# Gripping a Phage Decoration Protein with Three Small Helices

## How the starting design sits

The target is the head decoration protein from Brevundimonas, or perhaps one domain of it. Proteins of this kind stud the outside of some phage heads.

Target sequence: MQVIKTNQPGTLGDLIHWEVNPTFTTEDGVLLAGSGGARVIDQFTVIAQVTASKKLQTIDFAGSGGANVAYGVSLLPAQAADGVDGEIKYLRRGPAIIHAESLVWPAGATDNQKATALAALLAQGILAKTGI

Starting binder, 77 residues: SKEEEFEEEEEEEFINLIKLIVEQFLELIKFLKKRGDEEQAKKLKKAFLENLRQLPDEGSRRFAKYMRKIVKRIEKA

Computed backbone of the complex, before any changes:
């Protein structure tokens, strides 16, 4: 009989305090191919959808075409090889309440950029709170 | 019965947590309107309502009634 560690980095409870129904709140999507190497997405990263292709990537606050708009939060580590699209499982929508402190942001994200991204997630029913 | 009591308590907790999310969303809408950002408020309101309307219809009559009140409240915001 295996003992499963439930408090390790990587358990969904580290991000998700509560959600209405994981079948409703969770989606599988296409991770944009790596460019000049593999694209690597850490668990609990704020992600964006490129509008034209519907493919997902880490939110890029300097980007456009949907790349700077929060679309969801990755639930598992994900990667896409150079030139090859990958797979990503993510929290797409609420009703859900998540631990804000567990979120992974791109380096250099400002408080204002984070606040804007969290407002976009809240519009999808995802409420990020601290200290819950 | 105990099973009915657990279901009522679980559903009430669901309602309270959804209520928390909705109150925070309404505060965001109020903030956007106060800043004159009516177009963004409309966009976010539409997205929020579309998401809520997709929620599976598996709750009690009380839950369904509450959800209809929430939708109307958001529409008026």
């Amino acid at each position: 009989m295996q003992v499963i560690k439930t408090n390790q980095p990587g358990t969904l409870g580290d991000l998700i305090h509560w959600e209405v129904n994981p079948t409703f709140t969770t989606e599988d999507g296409v991770l944009l191919a790596g460019s000049g190497g593999a694209r690597v997405i850490d668990q609990f990263t704020v992600i964006a959808q490129v509008t034209a292709s519907k493919k997902l990537q880490t939110i890029d606050f300097a980007g456009s075409g949907g790349a700077n708009v929060a679309y969801g939060v990755s639930l598992l580590p994900a990667q896409a090889a150079d030139g090859v699209d990958g797979e990503i499982k993510y929290l797409r929508r609420g009703p859900a309440i998540i631990h804000a402190e567990s979120l992974v942001w791109p380096a250099g994200a400002t408080d204002n950029q984070k606040a804007t991204a969290l407002a976009a997630l809240l519009a999808q029913g995802i409420l990020a709170k601290t200290g819950i | 019965s105990k099973e009915e009591e657990f279901e009522e308590e679980e559903e009430e907790e669901f309602i309270n947590l959804i209520k928390l999310i909705v109150e925070q969303f309404l505060e965001l809408i109020k903030f956007l309107k106060k800043r004159g950002d009516e177009e963004q408020a409309k966009k976010l309101k539409k997205a929020f309502l579309e998401n809520l309307r997709q929620l599976p219809d598996e709750g009690s009559r009380r839950f369904a009634k509450y959800m209809r009140k929430i939708v109307k409240r958001i529409e008026k915001a």

Every pose and every verdict on binding here is computed; nothing was measured.

The binder is a three-helix miniprotein. Along its helix 1, Phe14 and Leu17 meet the target's Trp18, Ile21 covers a patch from Pro95 to Leu127, and Phe25 and Leu28 reach the target helix at Leu122. Helix 2 brings Leu44 and Phe48 to the target's Ala123, while Asn51 hydrogen-bonds through its side chain to the backbone of Gly94 and Gln124. In the loop that follows, Leu55 and Pro56 touch the target's Phe24.

## Helix 2, Ile21 and the loop

What happens when two helix 2 leucines change together, Leu44→Gln/Leu52→Trp? Predicted affinity is much lower, and the starting design remains the current lead. Leu44 rests on the target's Ala123, while Leu52 only grazes Pro95. The mutant has no pose reliable enough to read new contacts from. Polar Gln is probably a poorer partner for Ala123 than Leu, though the bulky Trp may share the blame.

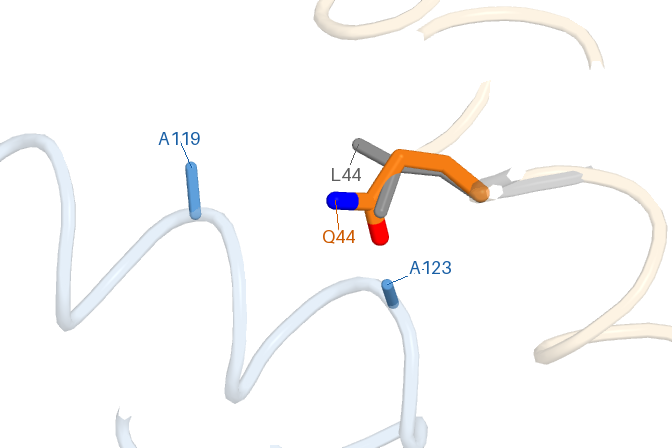
The Leu44→Gln swap near the target's Ala119 and Ala123, with the old side chain in gray, the new one in orange and the target in blue. Here and below, any dashes link polar atoms that lie close in one sampled model; only those that persist from model to model count as bonds in the text.

Can Ile21 in helix 1 and Pro56 in the loop both take flexible side chains, as Ile21→Leu/Pro56→Met? This mutant is far less likely to bind, by the model, so the lead stands. Ile21 touches the target's Pro95, Ala96, Ile97, Gly125 and Leu127; Leu21 keeps only Pro95 and Leu127. Met56 loses Pro56's contact with Phe24, which the binder's Glu58 picks up, and Asn51 lets go of Arg93. Leu is as greasy as Ile, so its different shape may be what costs contact here.

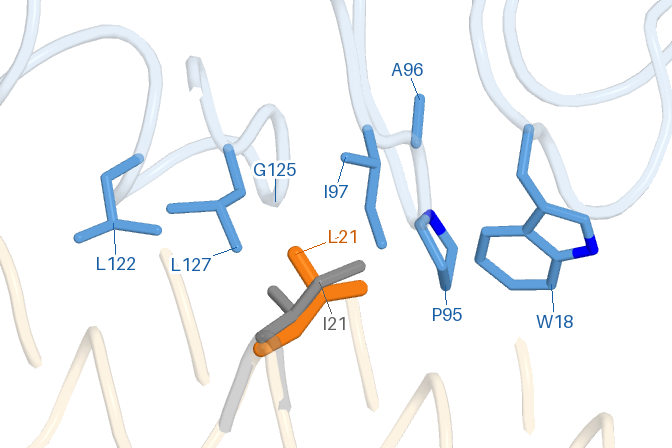
The Ile21→Leu swap beside the target's Pro95, Ala96, Ile97 and Leu127.

What if two large hydrophobic residues shrink or turn polar, Phe14→Gln at the start of the helix 1 contact and Leu55→Ala in the loop? The pair is predicted to strengthen binding, and both swaps are carried forward. Gln14 keeps Phe14's contact with the target's Trp18 but gives up Val20. Ala55 also leaves Val20, keeps Phe24 and gains Pro95, while neighbouring Pro56 now reaches Asn21. Perhaps the smaller Ala lets the loop settle closer, but the contacts don't show which swap helps.

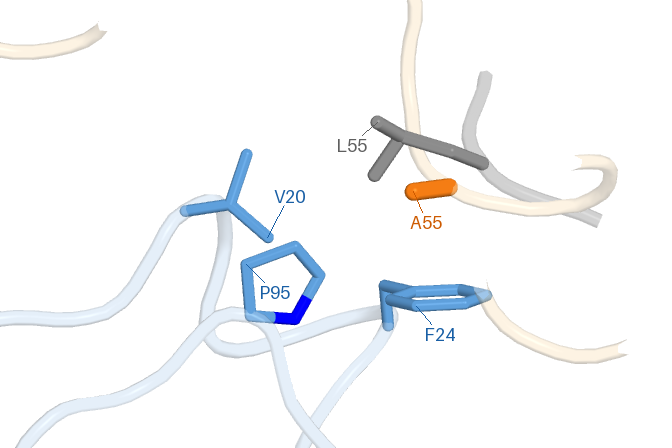
The Leu55→Ala swap among the target's Val20, Phe24 and Pro95.

## Where helix 1 and helix 2 meet the target's helix

Can the neighbours Gln24 and Phe25 in helix 1 be trimmed to Gln24→Ala/Phe25→Asn? Predicted affinity drops sharply, and the current lead keeps both residues. In the lead, Gln24 lies on the target's Leu127, and Phe25 covers Leu122 and Ala123. No trustworthy pose emerges for the mutant. Asn is smaller and more polar than Phe, a likely mismatch for Leu122, but the loss of Gln24 can't be ruled out as a cause.

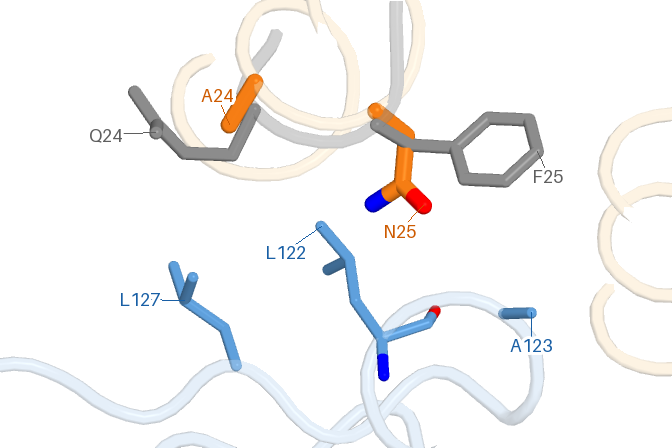
The Gln24→Ala and Phe25→Asn swaps, laid onto the earlier design's pose, near the target's Leu122, Ala123 and Leu127.

Is there room for large aromatics at two small residues, Ala47→Tyr in helix 2 and Ala55→Trp in the loop? The model predicts much weaker binding, and the lead is unchanged. Ala47 only brushes the target's Ala123 and Gln124, whereas Ala55 sits against Phe24 and Pro95. The mutant's own placement is too uncertain to interpret. Sheer bulk is the simplest suspect, at either position or both.

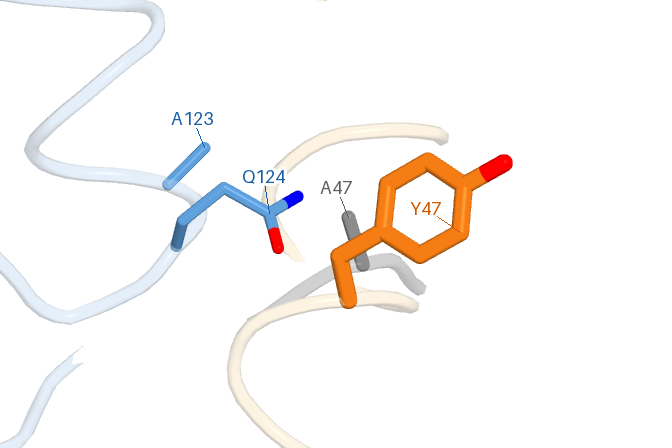
The Ala47→Tyr swap, laid onto the earlier design's pose, near the target's Ala123 and Gln124.

How does the polar end of helix 2 respond to Asn51→Gln/Gln54→Tyr? Binding is predicted to weaken greatly, and neither swap is kept. Asn51 is the residue whose side chain hydrogen-bonds to the target's backbone, and Gln54 touches Phe24. With the mutant, the prediction settles on no dependable arrangement. Gln carries the same amide as Asn on a longer arm, which may put it out of place, though Tyr54 changes at the same time.

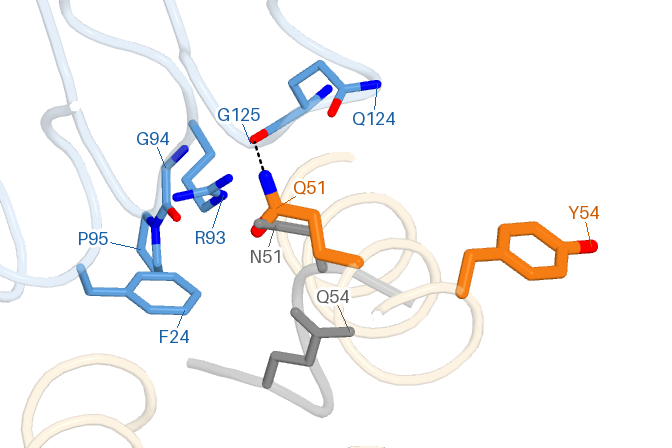
The Asn51→Gln and Gln54→Tyr swaps near the target's Phe24, Gly94 and Gln124.

Does a hydroxyl on helix 2's aromatic matter when a loop charge flips too, as Phe48→Tyr/Glu58→Arg? The mutant is much less likely to bind, by the model, and the lead stays put. Yet Tyr48 keeps everything Phe48 had: contact with the target's Ala123 and Gly125, and a backbone-to-backbone hydrogen bond with Ala123. Arg58 merely skims Asn21, which Pro56 no longer touches. These small shifts don't explain so large a drop.

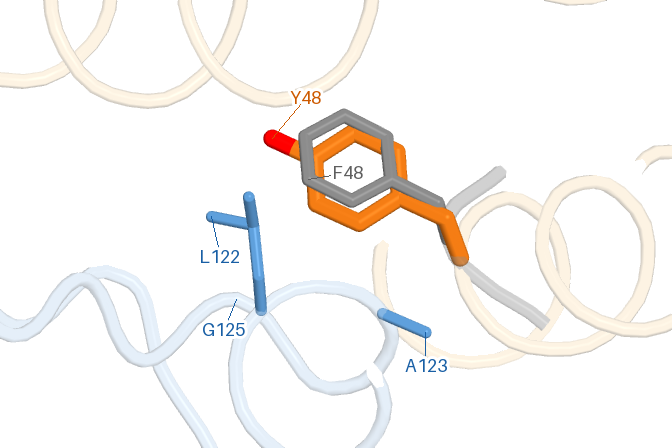
The Phe48→Tyr swap beside the target's Leu122, Ala123 and Gly125.

What do a proline and a negative charge do in helix 2, as Ala47→Pro/Gln54→Glu? Predicted affinity is higher, and the current lead now carries Pro47 and Glu54 along with Gln14 and Ala55. Pro47 grazes the target's Ala123 and Gln124 just as Ala47 did, and Glu54 keeps Gln54's contact with Phe24. Ala55 loses its own touch on Phe24. Proline is usually awkward inside a helix, so the gain is a surprise, and the contacts don't account for it.

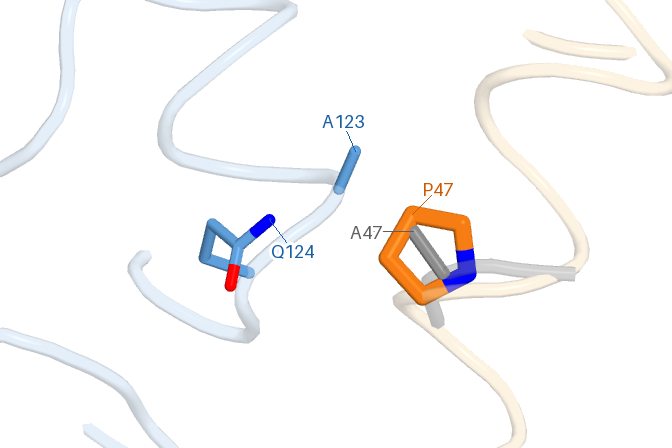
The Ala47→Pro swap near the target's Ala123 and Gln124.

## Phe25 and its surroundings

Can histidine stand in for the helix 1 aromatic, as Phe25→His, while Glu38→Tyr changes helix 2 away from the target? Binding is predicted to be far weaker, so the lead keeps Phe25 and Glu38. His25 just skims the target's Leu122 and misses Ala123, where Phe25 met both. Position 38 touches nothing on the target before or after, and Ala55 regains Phe24. The more polar His is probably a poorer match for Leu122.

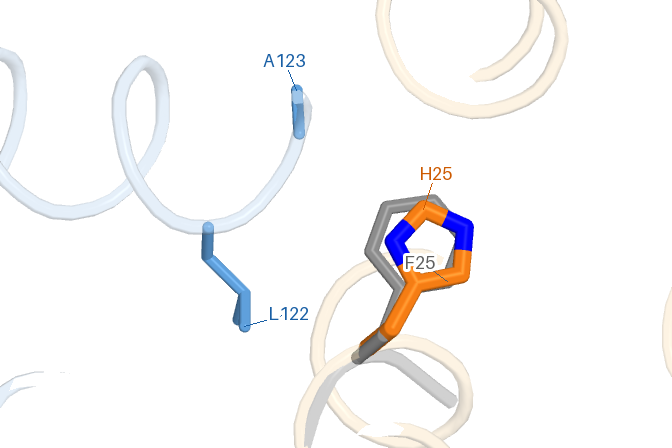
The Phe25→His swap, made alongside Glu38→Tyr, near the target's Leu122 and Ala123.

How much side chain does helix 2 need at Leu44→Ala, with Gly59→Met added in the loop? Quite a lot, perhaps: predicted affinity is much lower, and the pair is dropped. Ala44 leaves only a faint contact with the target's Ala123. Met59 gains Val20, a residue Gly59 never reached, but Pro56 loses both Asn21 and Phe24. Ala is simply too small to cover what Leu covers, though the disturbed loop may matter as much.

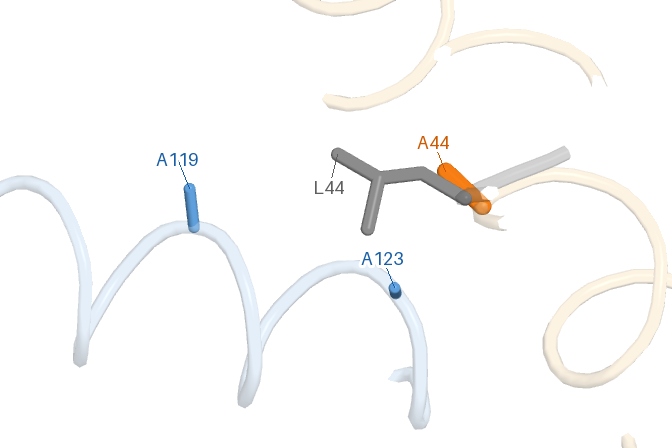
The Leu44→Ala swap near the target's Ala119 and Ala123.

What if Phe25→His comes instead with Glu8→Pro, far up helix 1? The outlook is again much poorer in the model, and the current lead holds. This time His25 has a firmer contact with the target's Leu122 but still misses Ala123. Residue 8 has no contact with the target in either version. Lost aromatic cover at position 25 fits the result, although a proline in helix 1 could do harm of its own.

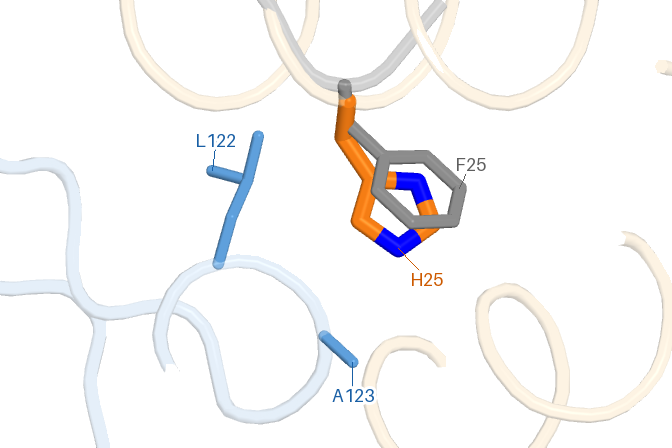
The Phe25→His swap, made alongside Glu8→Pro, near the target's Leu122 and Ala123.

Will helix 1 accept a positive charge and a small polar residue, Leu17→Arg/Phe25→Ser? The mutant is predicted to bind far more weakly, and the lead goes on without it. Leu17 lies against the target's Trp18 and Ile97, and Phe25 against Leu122 and Ala123. No convincing pose replaces these contacts. A charged Arg facing Ile97, and a Ser too small to fill Phe25's place, are both plausible causes.

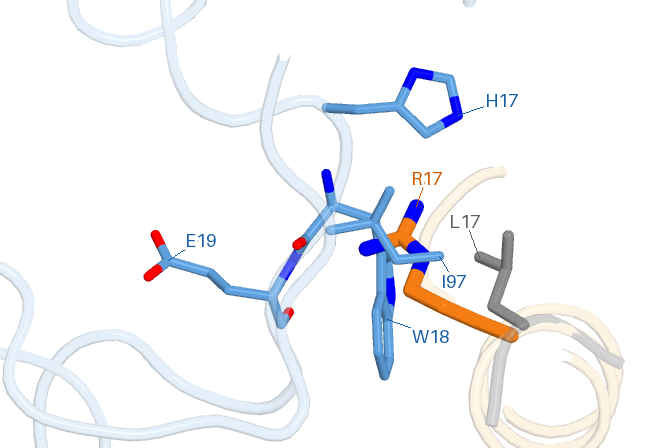
The Leu17→Arg swap, laid onto the earlier design's pose, near the target's Trp18 and Ile97.

## Ile21, Gln24 and the strand surface

What follows from a polar Ile21→Thr and a larger Leu28→Phe, both in helix 1? Predicted affinity is lower, plainly though not drastically, and the lead is kept. The binder now docks differently. Thr21 touches the target's Val20 and Phe24 and hydrogen-bonds with Asn21, leaving the strand patch that Ile21 covered. Phe28 moves from Ala119 and Leu122 to Trp18 and Ile97. Thr's weaker hydrophobic grip may favor the shift, but Phe28 could equally drive it.

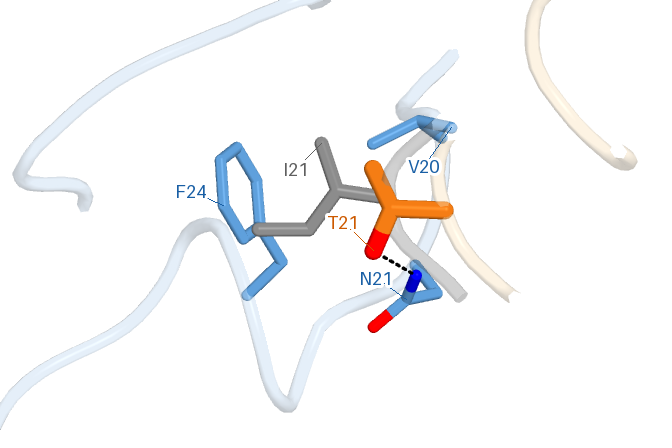
The Ile21→Thr swap, with the old binder laid onto the new pose, near the target's Val20, Asn21 and Phe24.

Can a charge sit at Ile21→Glu if helix 2 also takes Pro47→Trp? The model expects a severe loss of binding, and both original residues stay. Ile21 spans the target's Pro95, Ala96, Ile97 and Leu127, while Pro47 makes only light contact with Ala123 and Gln124. The mutant yields no pose worth reading. A charged Glu is a poor match for that greasy patch, but Trp47 is a second possible culprit.

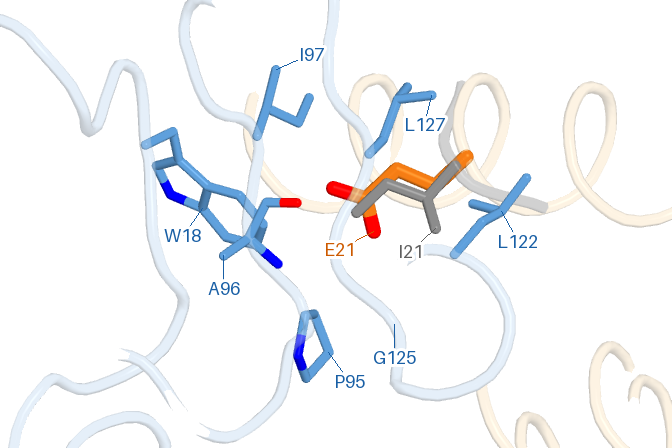
The Ile21→Glu swap, laid onto the earlier design's pose, near the target's Pro95, Ala96, Ile97 and Leu127.

Would more aromatic surface help at Gln24→Trp in helix 1 and Phe63→Trp in helix 3? By the model, binding becomes much less likely, and the current lead is untouched. Gln24 rests on the target's Leu127, and Phe63 only glances against Val20. Where the mutant would sit is unclear. Trp is far larger than Gln and may not fit beside Leu127, but the pair leaves the cause open.

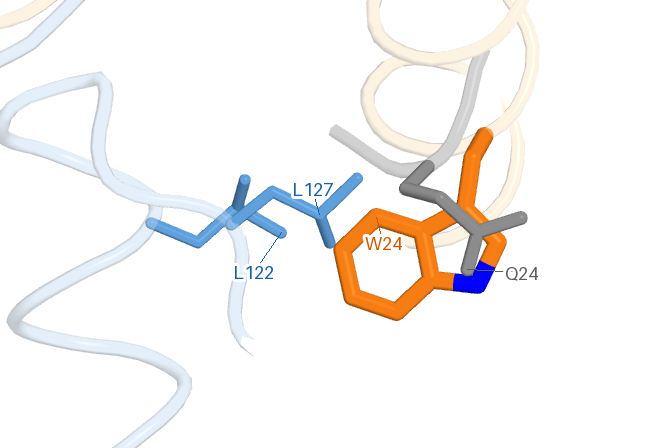
The Gln24→Trp swap, laid onto the earlier design's pose, near the target's Leu122 and Leu127.

## The Pro56 loop and its partners

Can a flexible leucine replace the loop proline, as Pro56→Leu, with Lys72→Arg in helix 3? Predicted affinity is lower, and the lead retains Pro56 and Lys72. Pro56 touches the target's Val20, Asn21 and Phe24; Leu56 touches none of them. Gln24 gains Leu122 and Ala55 regains Phe24, without making up the difference. Position 72 is clear of the target throughout and keeps its positive charge, so the lost loop contacts are the likelier reason.

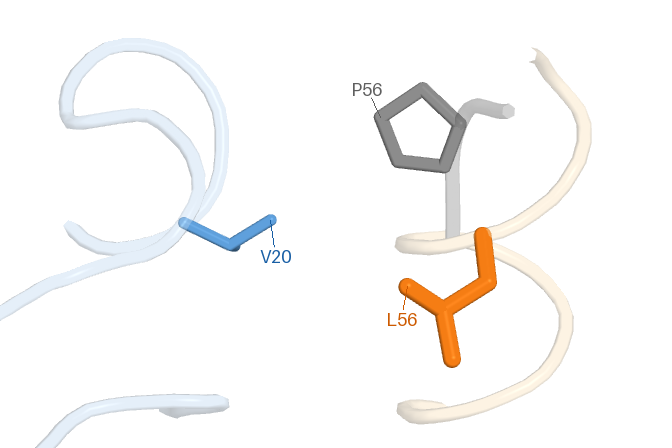
The Pro56→Leu swap, with the old binder laid onto the new pose, near the target's Val20.

What does a greasier Gln14→Met do in helix 1 when paired with Phe25→Thr? The mutant is predicted to bind much less well, and neither swap is adopted. Met14 holds the same contact with the target's Trp18 as Gln14. Thr25 keeps Leu122 but loses Ala123, and the hydrogen bond between the binder's Glu58 and the target's Asn21 disappears. Thr is smaller than Phe and has no aromatic ring, which may explain part of the fall.

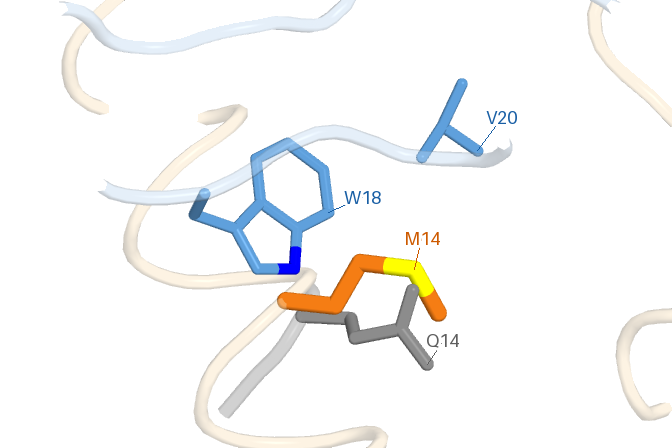
The Gln14→Met swap near the target's Trp18 and Val20.

Do two valines serve as well, with Leu28→Val in helix 1 and Pro56→Val in the loop? Predicted affinity is essentially unchanged, so the current lead is not replaced. Val28 only skims the target's Leu122 and loses Ala119, and Val56 touches nothing. Elsewhere, Leu20 trades Leu127 and Lys129 for Ile97, Ile18 leaves Trp18, Gln24 gains Leu122, and Ala55 regains Phe24. These gains may offset the losses.

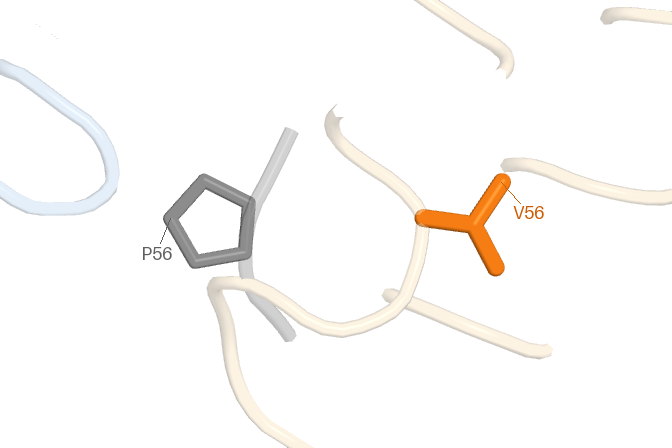
The Pro56→Val swap, with the old binder laid onto the new pose and no target residue close enough to be drawn.

## Gln24 and Asn51 together

Can the interface do without two polar side chains, with Gln24→Ala in helix 1 and Asn51→Met in helix 2? Predicted affinity is much lower, and the lead keeps both. Gln24 contacts the target's Leu127. Asn51 touches Gly94 and Gln124, and its side chain hydrogen-bonds to Gly94's backbone. The mutant has no well-defined pose. Met cannot replace that hydrogen bond, a probable cost, though trimming Gln24 may add to it.

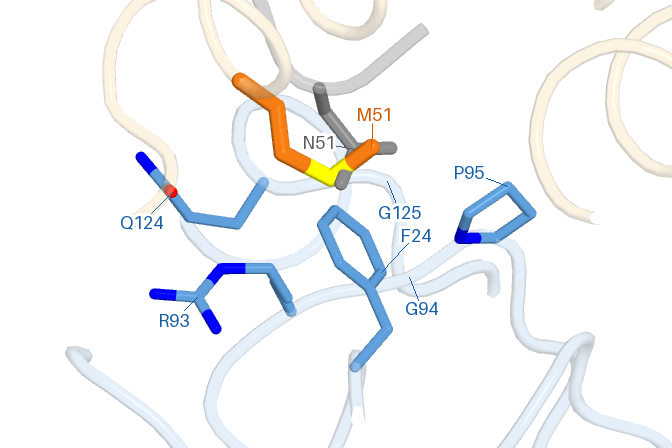
The Asn51→Met swap near the target's Gly94, Pro95 and Gln124.

## What this target wants from a binder

The best design overall is the starting binder with Phe14→Gln, Leu55→Ala, Ala47→Pro and Gln54→Glu. Its predicted affinity is much higher than the starting design's.

Final sequence: SKEEEFEEEEEEEQINLIKLIVEQFLELIKFLKKRGDEEQAKKLKKPFLENLREAPDEGSRRFAKYMRKIVKRIEKA

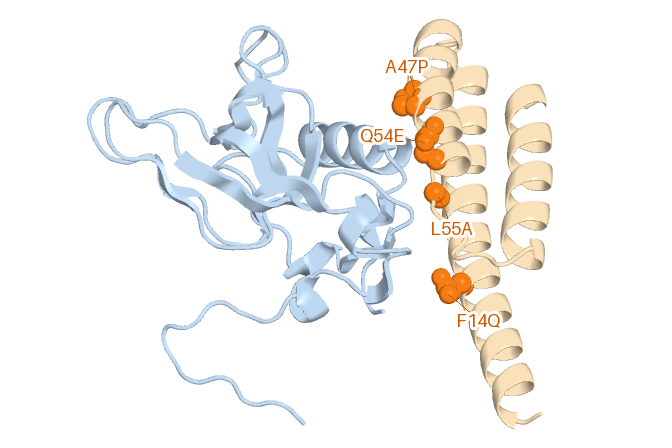
The whole final complex, with the target in pale blue, the binder in pale orange and the four changed side chains as orange spheres.

Every mutant here changes two residues at once, so these lessons are what the predictions favor, not proof for any single position.

Helix 1 should offer the target a hydrophobic face. Phe25 has the most consistent record: Asn, His, Ser and Thr all go with much lower predicted affinity, whatever the partner swap. Keep Ile21 on the patch from Pro95 to Leu127, since Leu, Thr and Glu all accompany losses. Leu17 suits Trp18 and Ile97, and a charge there is a risk. Gln24 is best left alone, as neither Ala nor Trp does well. Position 28 looks more forgiving, at least of Val. At the edge, by Trp18, polar Gln14 is acceptable.

Helix 2 needs Leu44 and Phe48 against Ala123, and Asn51 to hydrogen-bond to the target's backbone; neither Gln nor Met at 51 is favored. Position 47 works with Ala or Pro, but Tyr and Trp both come with steep losses. Glu54 can sit against Phe24.

In the loop, small Ala55 is favored over Leu or Trp, with the usual doubt about paired swaps. Pro56 is a sound default near Val20, Asn21 and Phe24: Met and Leu accompany losses, while Val, paired with Val28, breaks even.

Above all, avoid putting polar or charged groups on the greasy centre of helix 1, or forcing large aromatics into the tight spots at 47 and 55.